Client: This site on the ABM domain-containing protein from Trichoderma mixes lysines, arginines and acidic residues with exposed hydrophobic side chains. How does an antibody Fv satisfy them all?

Target: MSTSEAIHQCVFIYPKPDKLDQVRQIFKQLADAAQADEPGSLVWAVHERDISAGEPMIVVWEIYENAAARLAHRQNPVHVKLVRVLTEDGLFARPVEIMPLNHLAGSLGPGLKKV

Starting Fv: VH: EVQLQESGPSLVKPSQTLSLTCSVTGDSVTSDAWSWIRKFPGNKLEYMGYIAKDGSAYYHPSLKSRISITRDTSKNQYYLQLNSVTTEDTATYYCARYLGDYWGQGTSVTVSS VL: DIVLTQSPATLSVTPGDSVSLSCRASQSVDSYLHWYQQKSHESPRLLIKYATQLVSGIPSRFSGSGSGTDFTLSINSVETEDFGMYFCQQSLFTRSTFGGGTKLEIK

Backbone model:
Amino acid sequence: MSTSEAIHQCVFIYPKPDKLDQVRQIFKQLADAAQADEPGSLVWAVHERDISAGEPMIVVWEIYENAAARLAHRQNPVHVKLVRVLTEDGLFARPVEIMPLNHLAGSLGPGLKKV
Amino acid sequence: EVQLQESGPSLVKPSQTLSLTCSVTGDSVTSDAWSWIRKFPGNKLEYMGYIAKDGSAYYHPSLKSRISITRDTSKNQYYLQLNSVTTEDTATYYCARYLGDYWGQGTSVTVSS
Amino acid sequence: DIVLTQSPATLSVTPGDSVSLSCRASQSVDSYLHWYQQKSHESPRLLIKYATQLVSGIPSRFSGSGSGTDFTLSINSVETEDFGMYFCQQSLFTRSTFGGGTKLEIK
Repeated sequence: MSTSEAIHQCVFIYPKPDKLDQVRQIFKQLADAAQADEPGSLVWAVHERDISAGEPMIVVWEIYENAAARLAHRQNPVHVKLVRVLTEDGLFARPVEIMPLNHLAGSLGPGLKKV
Repeated sequence: EVQLQESGPSLVKPSQTLSLTCSVTGDSVTSDAWSWIRKFPGNKLEYMGYIAKDGSAYYHPSLKSRISITRDTSKNQYYLQLNSVTTEDTATYYCARYLGDYWGQGTSVTVSS
Repeated sequence: DIVLTQSPATLSVTPGDSVSLSCRASQSVDSYLHWYQQKSHESPRLLIKYATQLVSGIPSRFSGSGSGTDFTLSINSVETEDFGMYFCQQSLFTRSTFGGGTKLEIK
């Protein structure tokens, strides 16, 4: 992939504790849709904070091959529907944070595509 | 058909609390999310915040210390409370469904001594 | 917060002209960008949702384009009823904001 065109970001989500399972399921569905429908979503990996560390938090590590690929992700009907549910249903304890990133170094291991 | 109607005082003194009501018909306040928006003199709109389906509210950061949005499901109404008002809070206040497809007529509020 | 900058602030036209109104976001809002019209003494009216989707009942002379940070509302052959204020709104997640508006007025 070309590092000069690729878009890197992390998105931080803070579910309400009593809504955590619902938010987990939504992000699993988003990840499945990215894998199924979005060849330009090169990395769309969902991680969650260790439950012993305090406030629930989900982080999505996202790499898009270029701006068109990120747009295609954001226009995916599954994405549009689930983002609306996330905002309208009151699932967050505090606002979502989107952190744009620049690639500094590193590479993916040979087995990562099966995560 | 969904209809929204704002009600409340048209004149509030500085340092007092502005309280507005939005009465909703044709939809339930618990089945959608509902917004408050205001328009300042000079035609500038500000999104103040909304109440989500579960009753939790989300606010514009500049208002967070002074604003409260609540609802009463038995009356099918939701409310705006804005504390410690100044003349800069003079505006037309609108209630609206979150999606922006239905709006009240707006209510003009002047903050003046 | 995401700032939406609308330009021009005022656009003076003759009925029958075709026009484009610009909305630029300080960071990507993807397609979570909506357009409203507000005429004097009326409530805002949703015209375009999600950047490009014409709302039912809105005349087909209105269209929206763009994604990410640069968005355009186009009006083909402006009619006398179209004069008024136009606002863009982003609704990405929980911190929605409006642009400063464009006044469309008769020349």

Consultant: Every structure and binding effect here is a computed estimate, presumably reasonable but never measured. Numbering runs sequentially along each chain, without an antibody scheme.

Client: Is light-chain S31->G + F93->I a tighter or looser binder than the start?

Consultant: Tighter, as predicted, so it becomes the parent sequence. Glycine gives up serine's glancing contact with target R74 and Q75. Isoleucine keeps target T87 and V96 and trades V83 for F92. Neither edit can be credited alone.

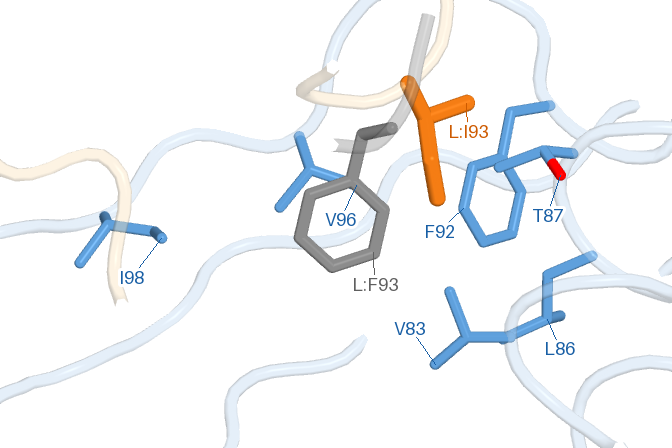
Light-chain F93->I near target V83, T87, F92 and V96, with the old side chain gray, the new orange and target residues blue. The close-ups each come from a single predicted structure, whose polar contacts are dashed; some don't hold up in repeat predictions, and the text doesn't count them.

Client: Is heavy-chain D32->R + Y58->R harmful or helpful?

Consultant: Harmful in the model. Heavy-chain R32 gains a salt bridge to target E88 but faces R84, the aspartate's former partner. Heavy-chain R58 loses target G90 and approaches K16, so charge repulsion may hurt at both positions.

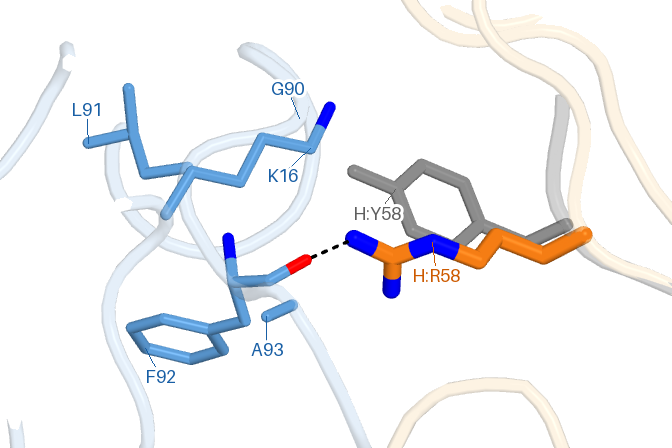
Heavy-chain Y58->R near target K16, G90 and F92.

Client: What's the effect of heavy-chain Y58->D + light-chain D30->Y?

Consultant: Strongly negative, by prediction. The edits remove a ring lying against target G90 and salt bridges to target R70 and R74. No reliable pose emerges, so the new contacts are unknown.

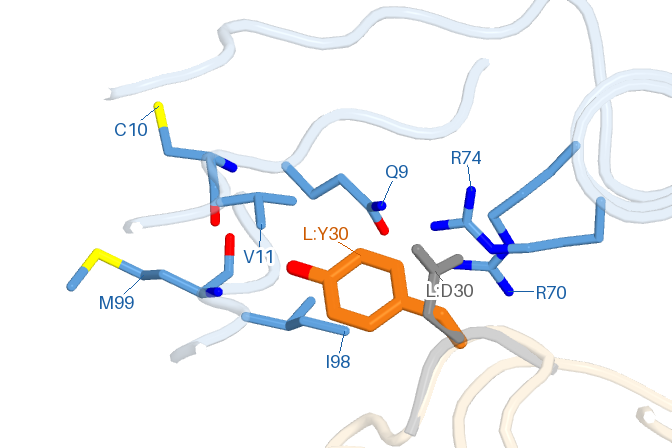
Light-chain D30->Y, overlaid on the parent's pose, near target R70, R74 and I98.

Client: Does heavy-chain Y50->S + light-chain Y32->L bind tighter or looser?

Consultant: Far looser, as modelled. In the parent sequence, heavy-chain Y50 hydrogen-bonds to the target's T87 backbone, while light-chain Y32 meets target R74, H79 and V83. Shorter side chains may not reach, but this candidate cannot be placed confidently.

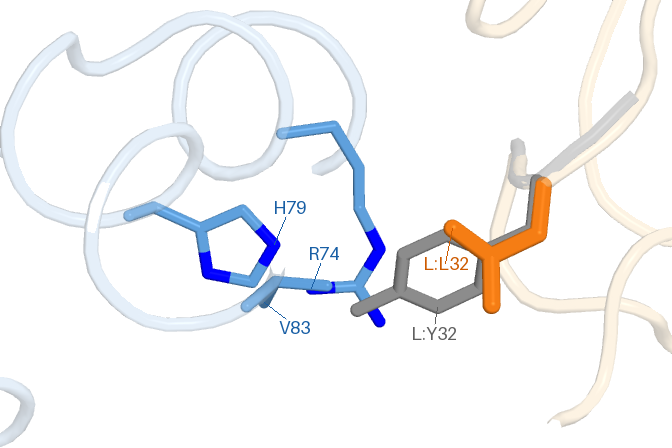
Light-chain Y32->L, overlaid on the parent's pose, near target R74, H79 and V83.

Client: Does heavy-chain Y98->N + light-chain I93->A harm or help?

Consultant: It is predicted to harm greatly. The tyrosine covers target T87 and E88, and the isoleucine target T87, F92 and V96. Shrinking both probably buries less surface, though the resulting pose is uncertain.

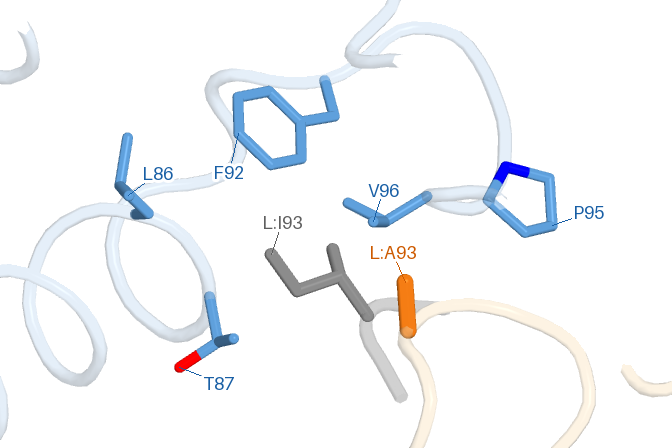
Light-chain I93->A, overlaid on the parent's pose, near target T87, F92 and V96.

Client: How does heavy-chain D32->H + light-chain V29->G affect binding?

Consultant: The computed effect is strongly positive, and both edits carry forward. Histidine gives up a salt bridge to target R84, but replaces like-charge crowding at E88 with a hydrogen bond and packing. Where valine only grazes target I98, glycine's backbone bonds to target R74, perhaps because the loop bends more freely.

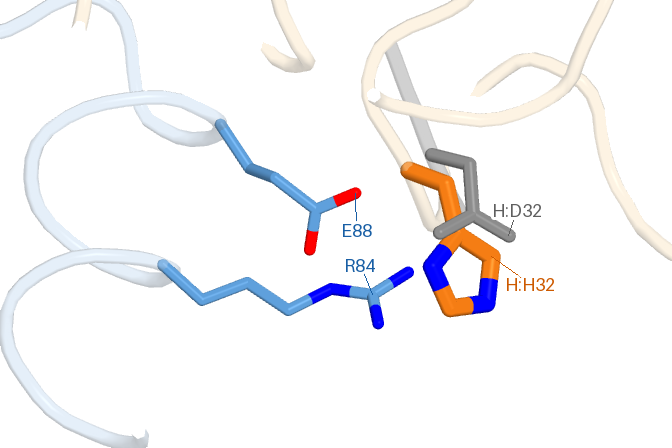
Heavy-chain D32->H near target R84 and E88.

Client: Tighter or looser with heavy-chain D54->Q + light-chain G29->L?

Consultant: Much looser, the model suggests. The aspartate bridging target K16 and K19 goes, as does the glycine bonded to target R74. Without a dependable pose, the cause stays open.

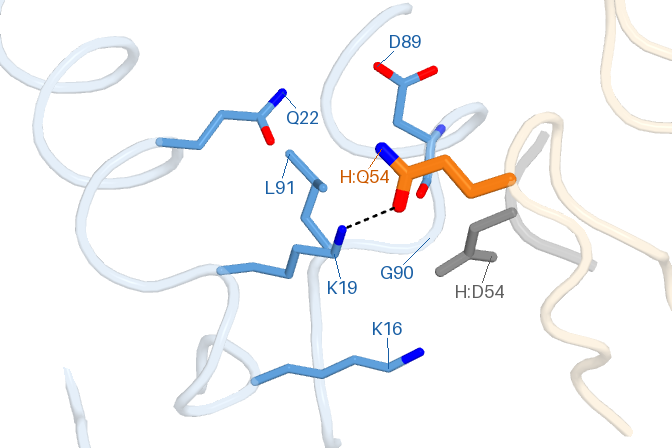
Heavy-chain D54->Q near target K16 and K19.

Client: Is heavy-chain D54->E + light-chain A51->G harmful or helpful?

Consultant: Harmful, by prediction. Glutamate keeps the salt bridge to target K16 but misses K19, suggesting that equal charge need not mean equal fit. Glycine also loses alanine's contact with target L71.

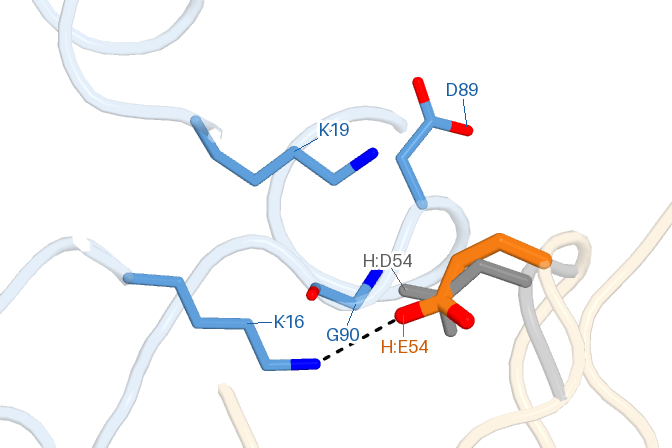
Heavy-chain D54->E near target K16 and K19.

Client: What's the effect of heavy-chain A52->H + S56->G?

Consultant: Strongly negative, as computed. Alanine just brushes target T87 through G90, so histidine may crowd that stretch, and glycine lacks the hydroxyl that bonds to target K16. The pose is too uncertain to confirm either explanation.

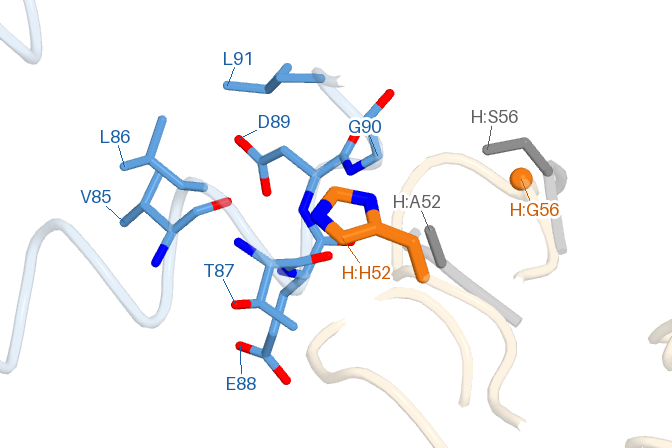
Heavy-chain A52->H + S56->G, overlaid on the parent's pose, near target T87 through G90.

Client: Is heavy-chain D54->N + light-chain Y32->L tighter or looser?

Consultant: Neither; predicted affinity roughly matches the parent sequence, which stays. Asparagine exchanges both lysine salt bridges for hydrogen bonds to the target's D89 and G90 backbone. Leucine keeps target R74 but loses H79 and V83. Its tolerance here casts suspicion on its earlier partner, heavy-chain Y50->S, although the backgrounds differ.

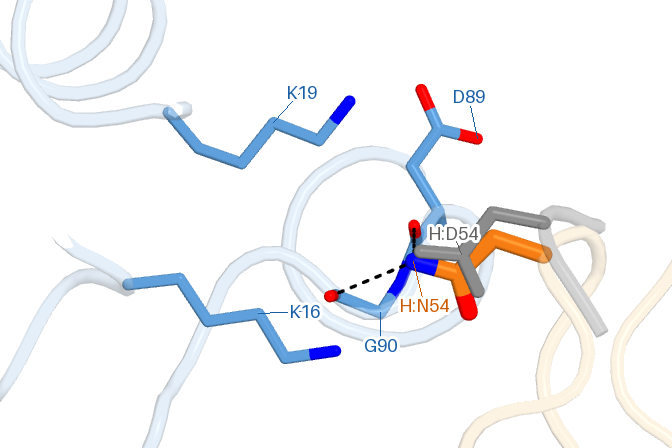
Heavy-chain D54->N near target K16, K19, D89 and G90.

Client: Does light-chain Y50->W + T52->V harm or help the complex?

Consultant: It harms the modelled complex. Tryptophan repeats tyrosine's contacts with target Q75 and V80, while valine cannot make threonine's hydrogen bond to Q75. Heavy-chain H32 also loses target E88, which may contribute.

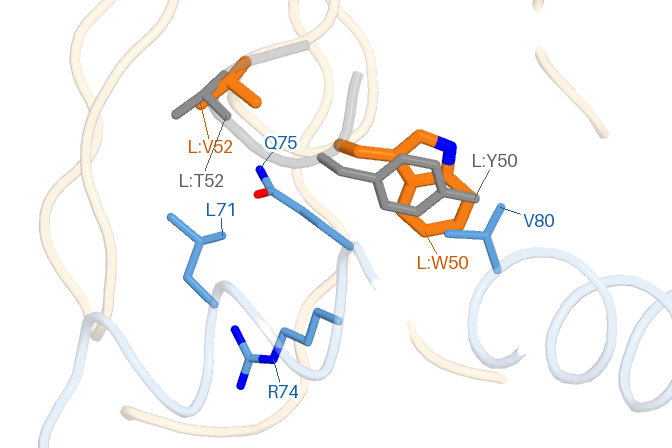
Light-chain Y50->W + T52->V near target Q75 and V80.

Client: What does heavy-chain K53->N + light-chain G31->N do to binding?

Consultant: The expected effect is strongly negative. Heavy-chain N53 still meets target E88 and D89, but the salt bridge to D89 becomes a hydrogen bond. Light-chain N31 rests against target L71 and loses glycine's backbone bond to R74. Either loss could matter.

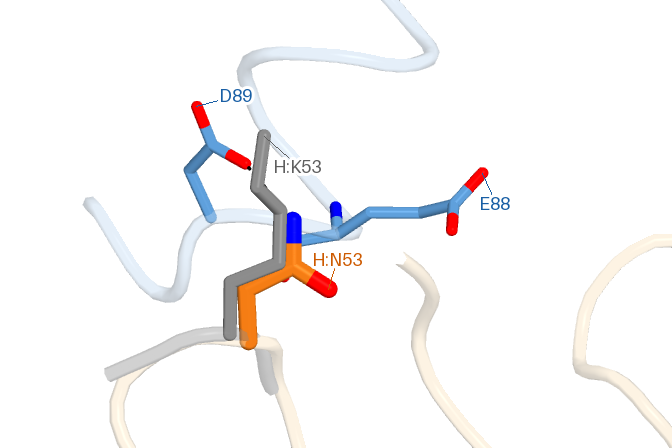
Heavy-chain K53->N near target E88 and D89.

Client: Does heavy-chain Y58->H + light-chain A51->L tighten or loosen binding?

Consultant: It loosens predicted binding. Leucine touches target L71 as alanine does, but histidine loses tyrosine's hydrogen bonds to the target's G90 and F92 backbone. Its shorter reach is a plausible cause.

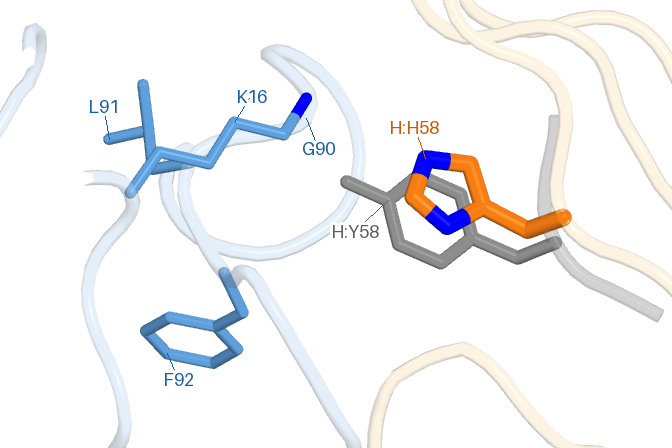
Heavy-chain Y58->H near target G90 and F92.

Client: Is light-chain G29->V + Y32->F harmful or helpful?

Consultant: Very harmful in the model. Valine loses the backbone bond to target R74. Phenylalanine still lies against target H79 and V83, but loses R74 and the hydrogen bond to H79. Since leucine can be tolerated without that bond, losing glycine may matter more.

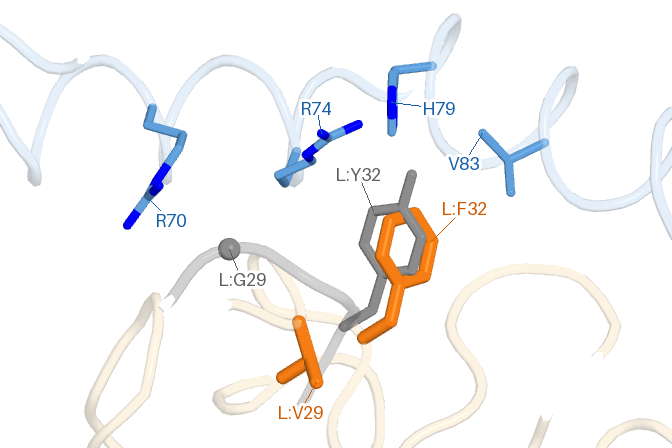
Light-chain G29->V + Y32->F near target R74, H79 and V83.

Client: What's the effect of heavy-chain Y58->H + light-chain G29->R?

Consultant: Negative, by prediction. Histidine lets go of target G90 and F92. Arginine only skims target R74, where glycine makes a backbone bond, and light-chain G31 loses its own bond to that residue, suggesting a shifted loop.

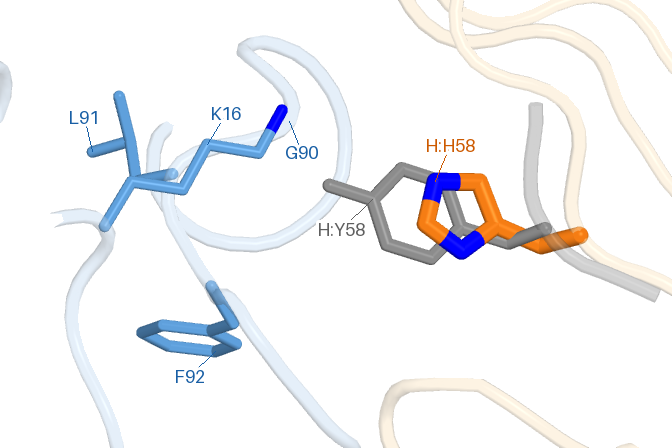
Heavy-chain Y58->H near target K16, G90 and F92.

Client: Is light-chain L33->I + I93->F tighter or looser?

Consultant: Tighter, as modelled, and it becomes the parent sequence. The restored phenylalanine keeps target F92 and V96 and exchanges T87 for V83 and L86, plausibly filling this hydrophobic patch better. Light-chain position 33 has no lasting target contact either way, though an indirect effect is possible.

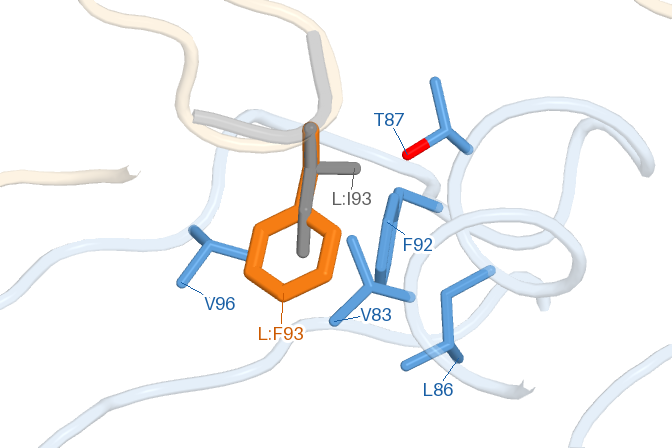
Light-chain I93->F near target V83, L86, F92 and V96.

Client: Does heavy-chain Y58->R + light-chain S28->V harm or help?

Consultant: The predicted harm is large. Arginine keeps the bond to the target's F92 backbone, but loses the ring's packing and brings positive charge near target K16. Valine drops serine's hydrogen bond to target R70.

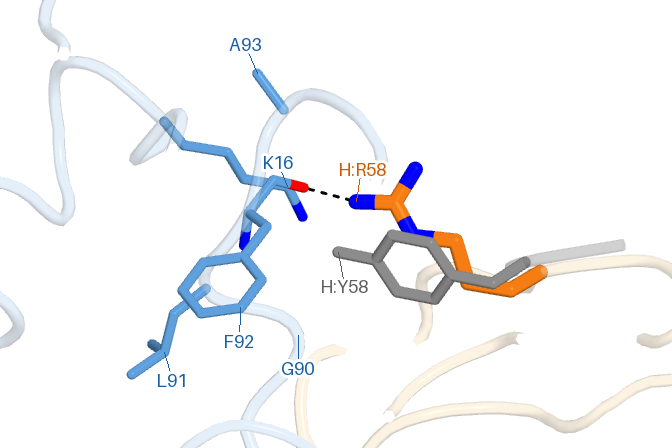
Heavy-chain Y58->R near target K16, G90 and F92.

Client: How does heavy-chain Y98->N + light-chain G31->V affect binding?

Consultant: Very negatively, as computed. Tyrosine spans target R84, T87 and E88, whereas asparagine hardly reaches E88. Valine also loses glycine's backbone bond to target R74, so both edits may contribute.

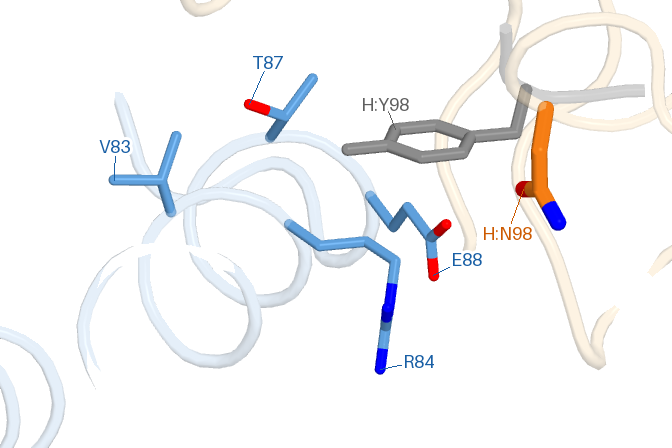
Heavy-chain Y98->N near target R84, T87 and E88.

Client: Which candidate is best overall?

Consultant: The one carrying heavy-chain D32->H and light-chain V29->G + S31->G + L33->I, with light-chain F93 restored. It is predicted to bind far better than the start, with a confidently modelled interface.

Its sequence: VH: EVQLQESGPSLVKPSQTLSLTCSVTGDSVTSHAWSWIRKFPGNKLEYMGYIAKDGSAYYHPSLKSRISITRDTSKNQYYLQLNSVTTEDTATYYCARYLGDYWGQGTSVTVSS VL: DIVLTQSPATLSVTPGDSVSLSCRASQSGDGYIHWYQQKSHESPRLLIKYATQLVSGIPSRFSGSGSGTDFTLSINSVETEDFGMYFCQQSLFTRSTFGGGTKLEIK

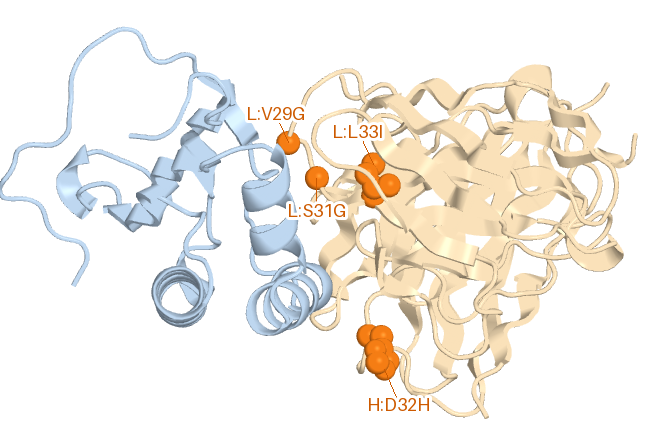
The whole final complex, with the target pale blue, the binder pale orange and side chains differing from the start as orange spheres.

Client: What does this target want from a binder?

Consultant: On the heavy chain, the predictions favor a hydrogen-bonding H32 between target R84 and E88, positive K53 beside target D89, and tyrosines at 50, 58 and 98 along the target's R84 to F92 stretch. Heavy-chain position 54 suits aspartate facing target K16 and K19, with asparagine apparently tolerated.

On the light chain, they favor glycines at 29 and 31, whose backbones bond to target R74, and hydroxyls at 28 and 52 for target R70 and Q75. Light-chain position 93 suits a sizeable hydrophobic side chain against target F92 and V96.

They disfavor arginine near target K16, shrinking those heavy-chain tyrosines, and adding side chains at those light-chain glycines. Because the edits come in pairs, each single-position preference remains an inference.